The target is a gene transfer agent family protein from Hyphomicrobiales.

Target sequence: MSRDGSCELVWAGDERRFRLGLDELFALQDKCDAGPAEIASRLRNGTWRLQDIQEVFRLSLIGGGEEAKKAKSLVAEHIVPGKLQSNVLIAFAILLSALQGDENDPVGKDQAEAPASEATASSPQPSTETAQ

Starting binder: SLYERILAALNRLGERLWKEKGGKGPFTMRNFRKFNSAALEEVAREYPKAILALMADPDATVEEIANLLRQHQYVRRNAVRARREEERRRRGR

The two are predicted to dock like this:
Amino acid sequence: MSRDGSCELVWAGDERRFRLGLDELFALQDKCDAGPAEIASRLRNGTWRLQDIQEVFRLSLIGGGEEAKKAKSLVAEHIVPGKLQSNVLIAFAILLSALQGDENDPVGKDQAEAPASEATASSPQPSTETAQ
Amino acid sequence: SLYERILAALNRLGERLWKEKGGKGPFTMRNFRKFNSAALEEVAREYPKAILALMADPDATVEEIANLLRQHQYVRRNAVRARREEERRRRGR
């Protein structure tokens, strides 16, 4: 995750840039009638509304540099029945990047030198690497 | 914990695929990420369900969830890179 709260994630077949800057966060709050932290809680707890997912993607694509019409088109094409649960996790990742900002783990880009249970060789320092 | 069980299950899958497809040397992500795009894609496909289950677990920390999200993206990025390298080798011969 970068220092401006953006992240680059594989989504919809390509690696794409997502960013929620302050303008996008205000728009997100307005569109979802909830603050970004509440939206993140909804995504985690399964209480999300469809608009929560859609607006996180749409606004973060715009904030990441995508054209508004294209961002809307991508959301309409990919935030569809049958794919909602996988998109929830990506929406949550986008929000975490925006909410945590520079506290993201940029040093951990090579942290997974093996599948997750070999994370004992990873650079992040969470004690949860008990799978060692 | 659920997080620890998820990590162990993902590691077992990766190691099984490494062995089945003729991986050479120690099983590490450094070696596995360059190994076989189909194997990387198979491992990557297991992350979404696992992450959603962890997100629903009241005992799971945000850091645990973030770590799985980062690992998922790392595996998926390397699957894309491996597929591109495999296609380049087929065309460049």
């Amino acid at each position: 995750m970068s220092r401006d709260g953006s992240c680059e994630l594989v989504w919809a077949g390509d690696e794409r840039r997502f960013r929620l800057g302050l303008d996008e966060l205000f728009a997100l709050q307005d569109k979802c009638d909830a603050g970004p932290a509440e939206i993140a809680s909804r995504l985690r707890n399964g209480t999300w509304r469809l608009q929560d997912i859609q607006e996180v993607f749409r606004l973060s694509l715009i904030g990441g540099g995508e054209e508004a019409k294209k961002a809307k088109s991508l959301v309409a094409e990919h935030i569809v029945p049958g794919k909602l649960q996988s998109n929830v996790l990506i929406a949550f990742a986008i929000l975490l990047s925006a909410l945590q900002g520079d506290e993201n783990d940029p040093v951990g880009k090579d942290q997974a030198e093996a599948p997750a249970s070999e994370a004992t060789a990873s650079s992040p320092q969470p004690s949860t690497e008990t799978a060692q | 914990s659920l997080y620890e069980r998820i990590l162990a299950a993902l590691n077992r899958l990766g190691e099984r695929l490494w062995k089945e497809k003729g991986g050479k040397g120690p099983f590490t992500m450094r070696n596995f990420r360059k190994f076989n795009s189909a194997a990387l894609e198979e491992v990557a496909r297991e992350y979404p369900k696992a992450i959603l289950a962890l997100m629903a677990d009241p005992d799971a920390t945000v850091e645990e969830i973030a770590n799985l999200l980062r690992q998922h993206q790392y595996v998926r990025r390397n699957a894309v890179r491996a597929r591109r390298e495999e296609e380049r080798r087929r065309r460049g011969r």

All structures and binding effects described here are computed predictions, not experimental findings.

## Step 1: Asn11Arg

If Asn11Arg were made, the prediction ran, binding would probably be about the same. In the binder's first helix, Asn11 had only grazed target Pro115, and arginine found no lasting partner as the binder shifted. With little to lose here and nothing gained, the starting design remained the current lead.

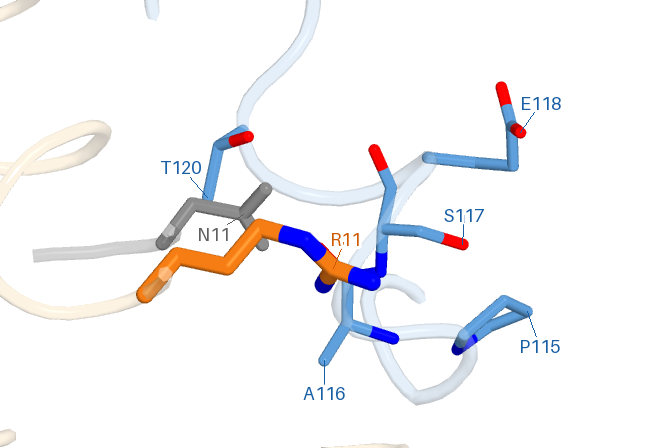
Asn11Arg near target Pro115 and Glu118, with the old side chain gray, the new one orange and target residues blue. Throughout, dashed lines are the polar contacts of just the one model drawn; the discussion ignores those that don't recur across predictions.

## Step 2: Gln73Trp

It seemed that Gln73Trp left predicted affinity lower. Gln73, in the binder's fourth helix, had rested against target Leu9 and hydrogen-bonded to the backbone of target Val10. The variant could not be placed reliably, perhaps because tryptophan could not reproduce the amide's hydrogen bond. The mutation was dropped.

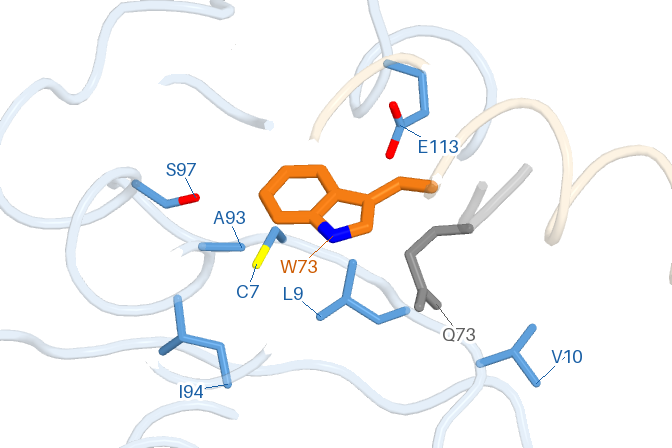
Gln73Trp with target Leu9, Val10 and Ala93.

## Step 3: Ala56Thr

The Ala56Thr variant, modelled with the target, was seemingly no different as a binder. Ala56, in the binder's third helix, had brushed target Arg44, whereas threonine held no consistent contact. The binder shifted and its Pro48 left target Leu89, at no evident cost. The current lead stood.

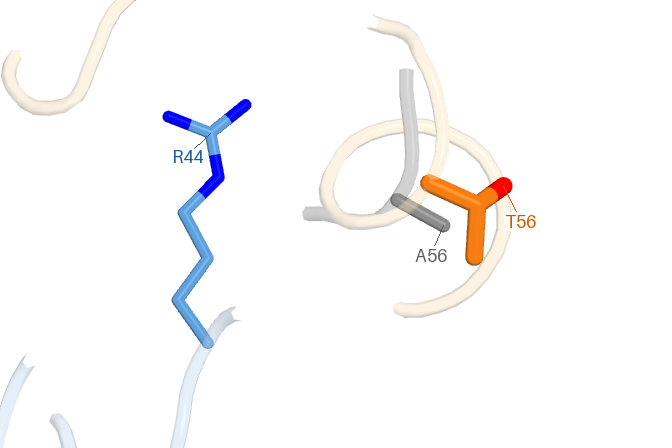
Ala56Thr beside target Arg44.

## Step 4: Met55Glu

With Met55Glu, binding was predicted to be severely compromised. Met55, in the binder's third helix, had lain against target Arg44 and Phe92, with a backbone hydrogen bond to Arg44. Glutamate gave no dependable bound arrangement and was rejected. Although an acid might seem a natural partner for arginine, burying a charge beside phenylalanine was probably costly.

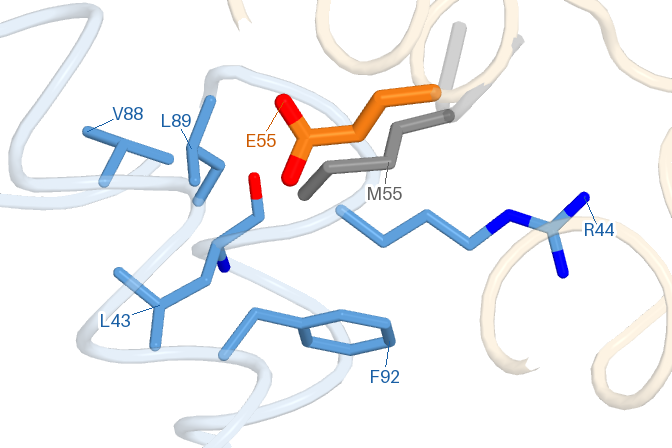
Met55Glu overlaid on the current lead's pose, with target Arg44, Leu89 and Phe92.

## Step 5: Met55Ile

Met55Ile appeared to leave computed affinity far lower. No trustworthy complex emerged to replace methionine's packing against target Arg44 and Phe92, so hydrophobicity alone was apparently insufficient. Isoleucine is shorter and branches near the backbone, and may have lacked the necessary reach and flexibility. Methionine stayed.

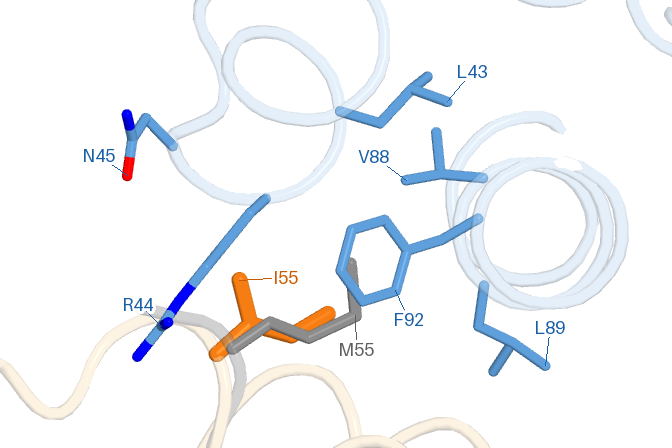
Met55Ile overlaid on the current lead's pose, with target Leu43, Arg44 and Phe92.

## Step 6: Asn11Ala

In the modelled complex, the Asn11Ala variant bound about as well as the current lead. The binder shifted and its faint contact with target Pro115 disappeared. Since a small side chain and a long, charged one were both tolerated, binder Asn11 probably contributed little. The mutation was not kept.

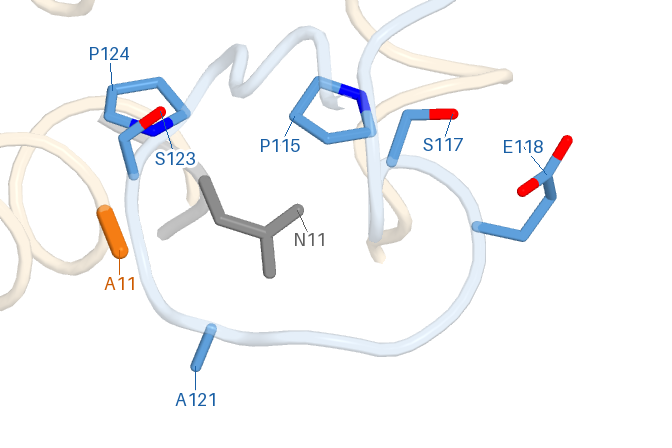
Asn11Ala near target Pro115, Ser117 and Glu118.

## Step 7: Gln73Met

Making Gln73Met was expected to compromise binding. The variant had no reliable placement on the target and was set aside. Methionine is close to glutamine in size but lacks its amide, which suggested that the hydrogen bond to the backbone of target Val10 mattered beyond simply filling space beside target Leu9.

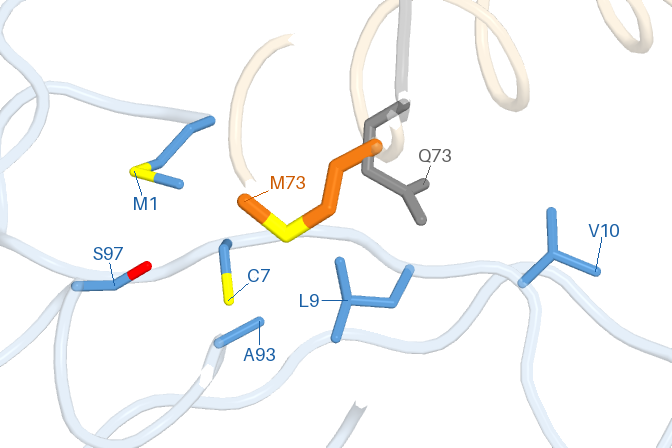
Gln73Met with target Leu9, Val10 and Ser97.

## Step 8: Gln71Arg

It seemed that Gln71Arg left predicted affinity about where it was. Gln71, in the binder's fourth helix, had touched target Ala116, while arginine found no stable partner. As the binder shifted, its Val80 met target Val10, possibly offsetting the loss. The starting design was still the current lead.

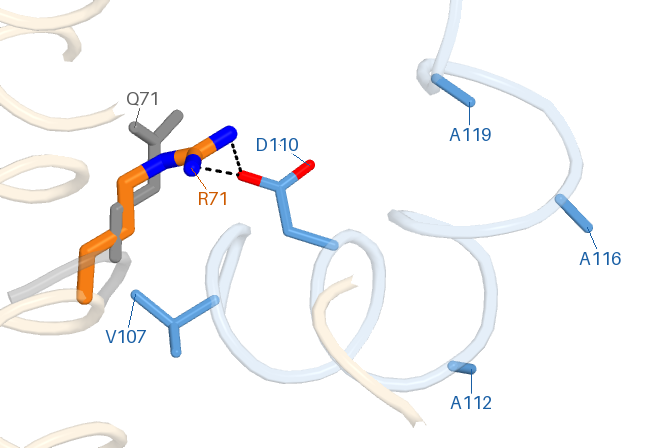
Gln71Arg near target Asp110 and Ala116.

## Step 9: Thr28Arg

The Thr28Arg variant, modelled with the target, was seemingly a much stronger binder and became the current lead. Neither threonine nor arginine at this binder loop position held a persistent target contact, so direct contacts did not explain the gain.

The binder did shift, however. Its Leu7 met target Glu118, and its Arg33 and Asn67 hydrogen-bonded to the backbones of target Ala112 and Ala116, respectively. The added positive charge may have favored this acidic stretch of the target from a distance.

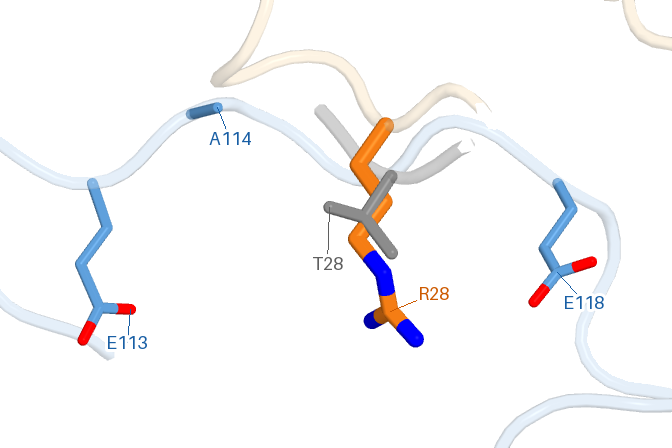
Thr28Arg with target Glu113, Ala114 and Glu118.

## Step 10: Leu69Phe

If Leu69Phe were added to the new lead, predicted binding would fall sharply. Leu69, in the binder's fourth helix, had nestled against target Leu89 and Ala93. Phenylalanine kept both and also reached target Leu9 and Ile90, but the binder moved.

Binder Met55 gained target Leu89 and binder Tyr74 gained target Glu113, while binder Leu7 and Gln73 lost their packing against target Glu118 and Val10, respectively. The ring may have been too bulky for a snug site, and it was rejected.

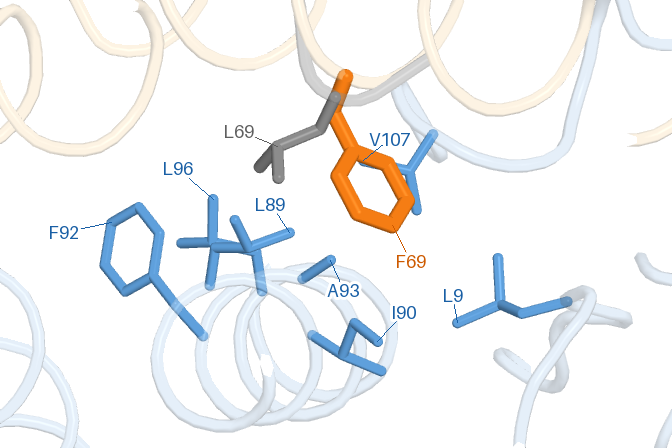
Leu69Phe among target Leu9, Leu89, Ile90 and Ala93.

## Step 11: Met55Trp

Met55Trp appeared to leave computed affinity much lower. Tryptophan preserved the contacts with target Arg44 and Phe92 and added target Leu43, Val88 and Leu89, but the binder adopted a different pose. Accommodating the large ring probably disturbed the wider fit, despite the extra local packing. The current lead was retained.

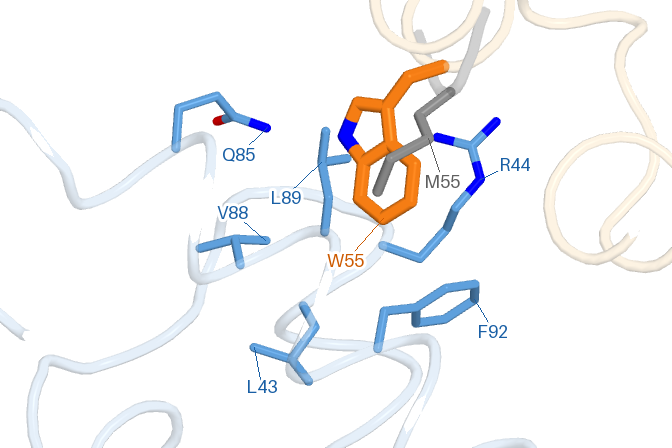
Met55Trp among target Leu43, Arg44, Val88, Leu89 and Phe92.

## Step 12: Ile65Leu

As modelled, the Ile65Leu variant was seemingly a weaker binder. Either side chain, projecting from the binder's fourth helix, lay against target Arg44 and Phe92. With leucine, however, binder Val62 lost target Leu96 and binder Gln73 lost its packing against target Val10. Moving the branch point may have altered how the helix sat, and isoleucine was kept.

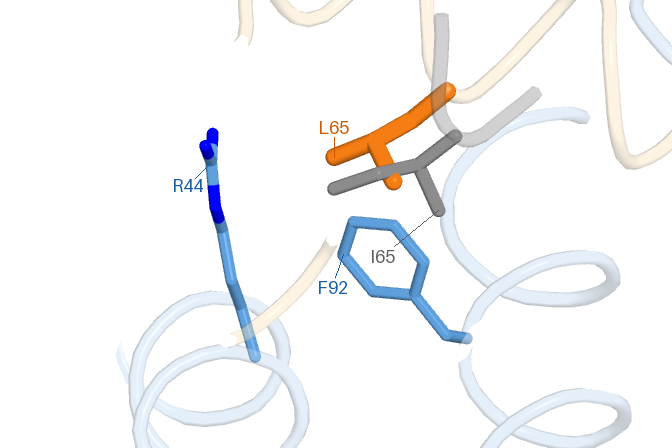
Ile65Leu beside target Arg44 and Phe92.

## Step 13: Met55Leu

With Met55Leu, binding was expected to be badly compromised. Even this conservative replacement at the site formed by target Arg44 and Phe92 yielded no convincing complex, and it was discarded. Taken with glutamate, isoleucine and tryptophan, it suggested that the site suited methionine's slender, flexible, nonpolar chain.

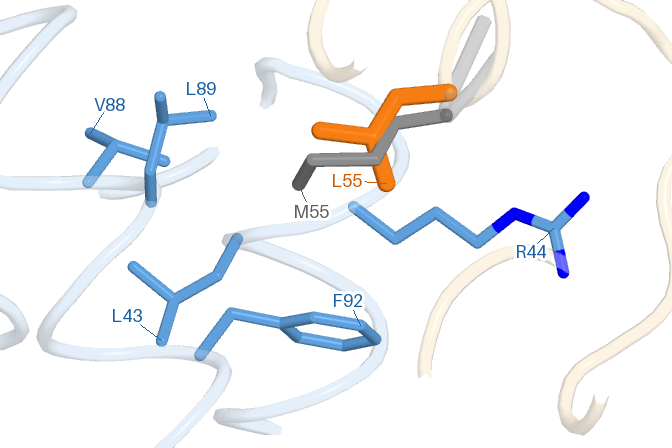
Met55Leu overlaid on the current lead's pose, with target Arg44, Val88 and Phe92.

## Step 14: Ile51Leu

It seemed that Ile51Leu left predicted affinity lower. Both residues touched target Leu89 from the binder's third helix, but leucine shifted the pose. Binder Arg81 gained a salt bridge to target Glu15, while binder Leu7, Met29 and Arg33 lost their respective contacts with target Glu118, Pro115 and Ala112. The losses presumably outweighed the gain, and the current lead stood.

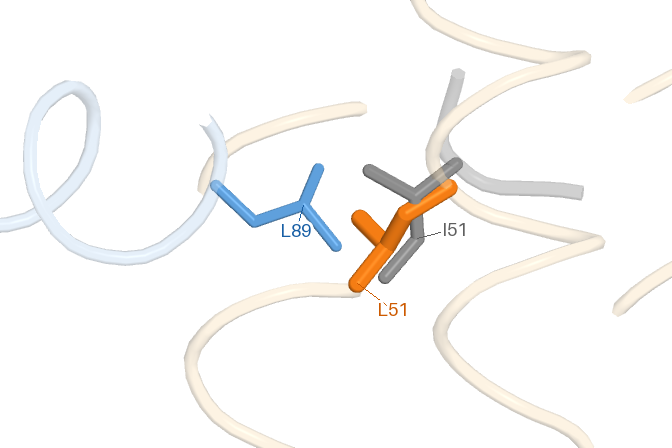
Ile51Leu beside target Leu89.

## Step 15: Pro48Glu

The Pro48Glu variant, modelled with the target, was seemingly a stronger binder, and the mutation joined Thr28Arg in the current lead. Pro48, in the binder's third helix, had leaned on target Leu89. Glutamate kept that contact, settled against target Ser86 and hydrogen-bonded to its backbone.

This new polar anchor probably outweighed the contacts that binder Leu7, Met29 and Asn67 lost with target Glu118, Ser117 and Ala116, respectively.

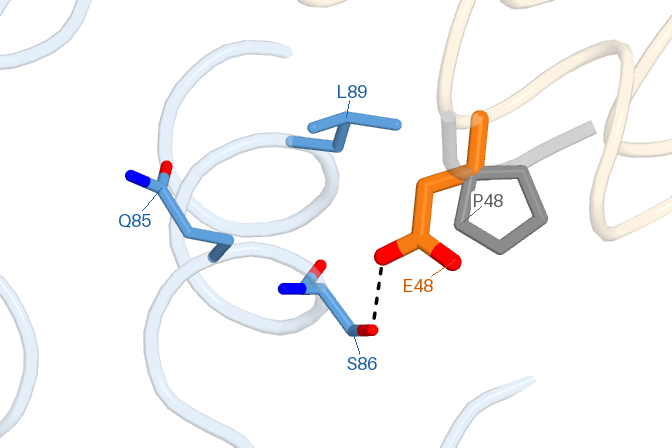
Pro48Glu with target Gln85, Ser86 and Leu89.

## Step 16: Tyr74Trp

If Tyr74Trp were made, the prediction indicated, binding would be essentially untouched. Tyr74, in the binder's fourth helix, had rested on target Pro115. Tryptophan spread onto target Glu113 and Ala114 as well, and binder Leu7 regained target Glu118. The added contacts brought no clear benefit, and the mutation was not carried forward.

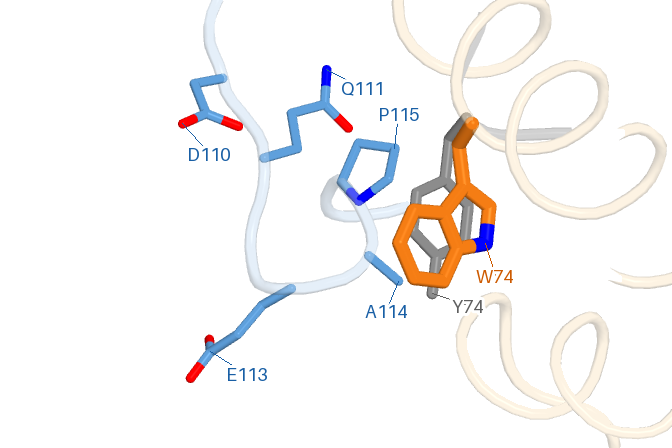
Tyr74Trp with target Glu113, Ala114 and Pro115.

## What the target wants from a binder

The best design carried Thr28Arg and Pro48Glu. It was predicted to bind far better than the starting design, with a confidently modelled interface.

Final binder: SLYERILAALNRLGERLWKEKGGKGPFRMRNFRKFNSAALEEVAREYEKAILALMADPDATVEEIANLLRQHQYVRRNAVRARREEERRRRGR

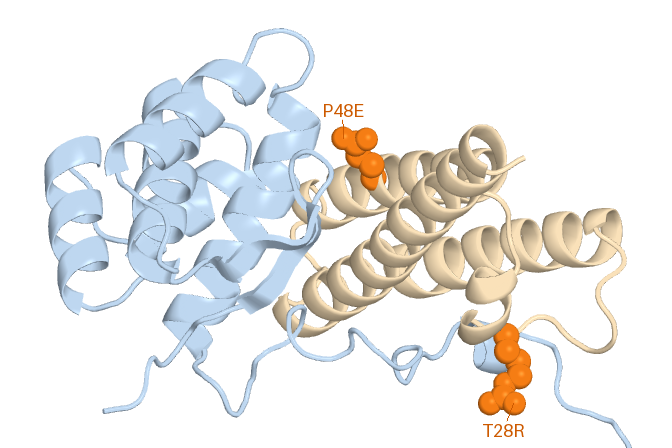
The whole final complex, with the target pale blue, the binder pale orange and the Thr28Arg and Pro48Glu side chains as orange spheres.

The predictions favored a precisely shaped hydrophobic center: binder Met55 and Ile65 against target Arg44 and Phe92, and binder Leu69 against target Leu89 and Ala93, with isoleucine preferred to leucine at binder position 51. Backbone hydrogen bonds from binder Met55, Asp57 and Ala60 also held target Arg44.

Around that center, they favored polar side chains able to bond to the target's backbone, namely binder Gln73 at target Val10 and binder Glu48 at target Ser86. Arginine at binder position 28 was strongly favored, apparently for indirect reasons. Binder Arg77 and Arg84 formed salt bridges with target Glu15 and Asp14, though no mutation tested their value.

The predictions argued against charge at binder position 55, larger rings at 55 or 69, altered branching at 51, 55 or 65, and loss of the amide at 73. The mutations tried at binder positions 11, 56, 71 and 74 made little difference. Throughout, touching more of the target was a poor guide to predicted affinity, and preserving the central fit appeared to matter more.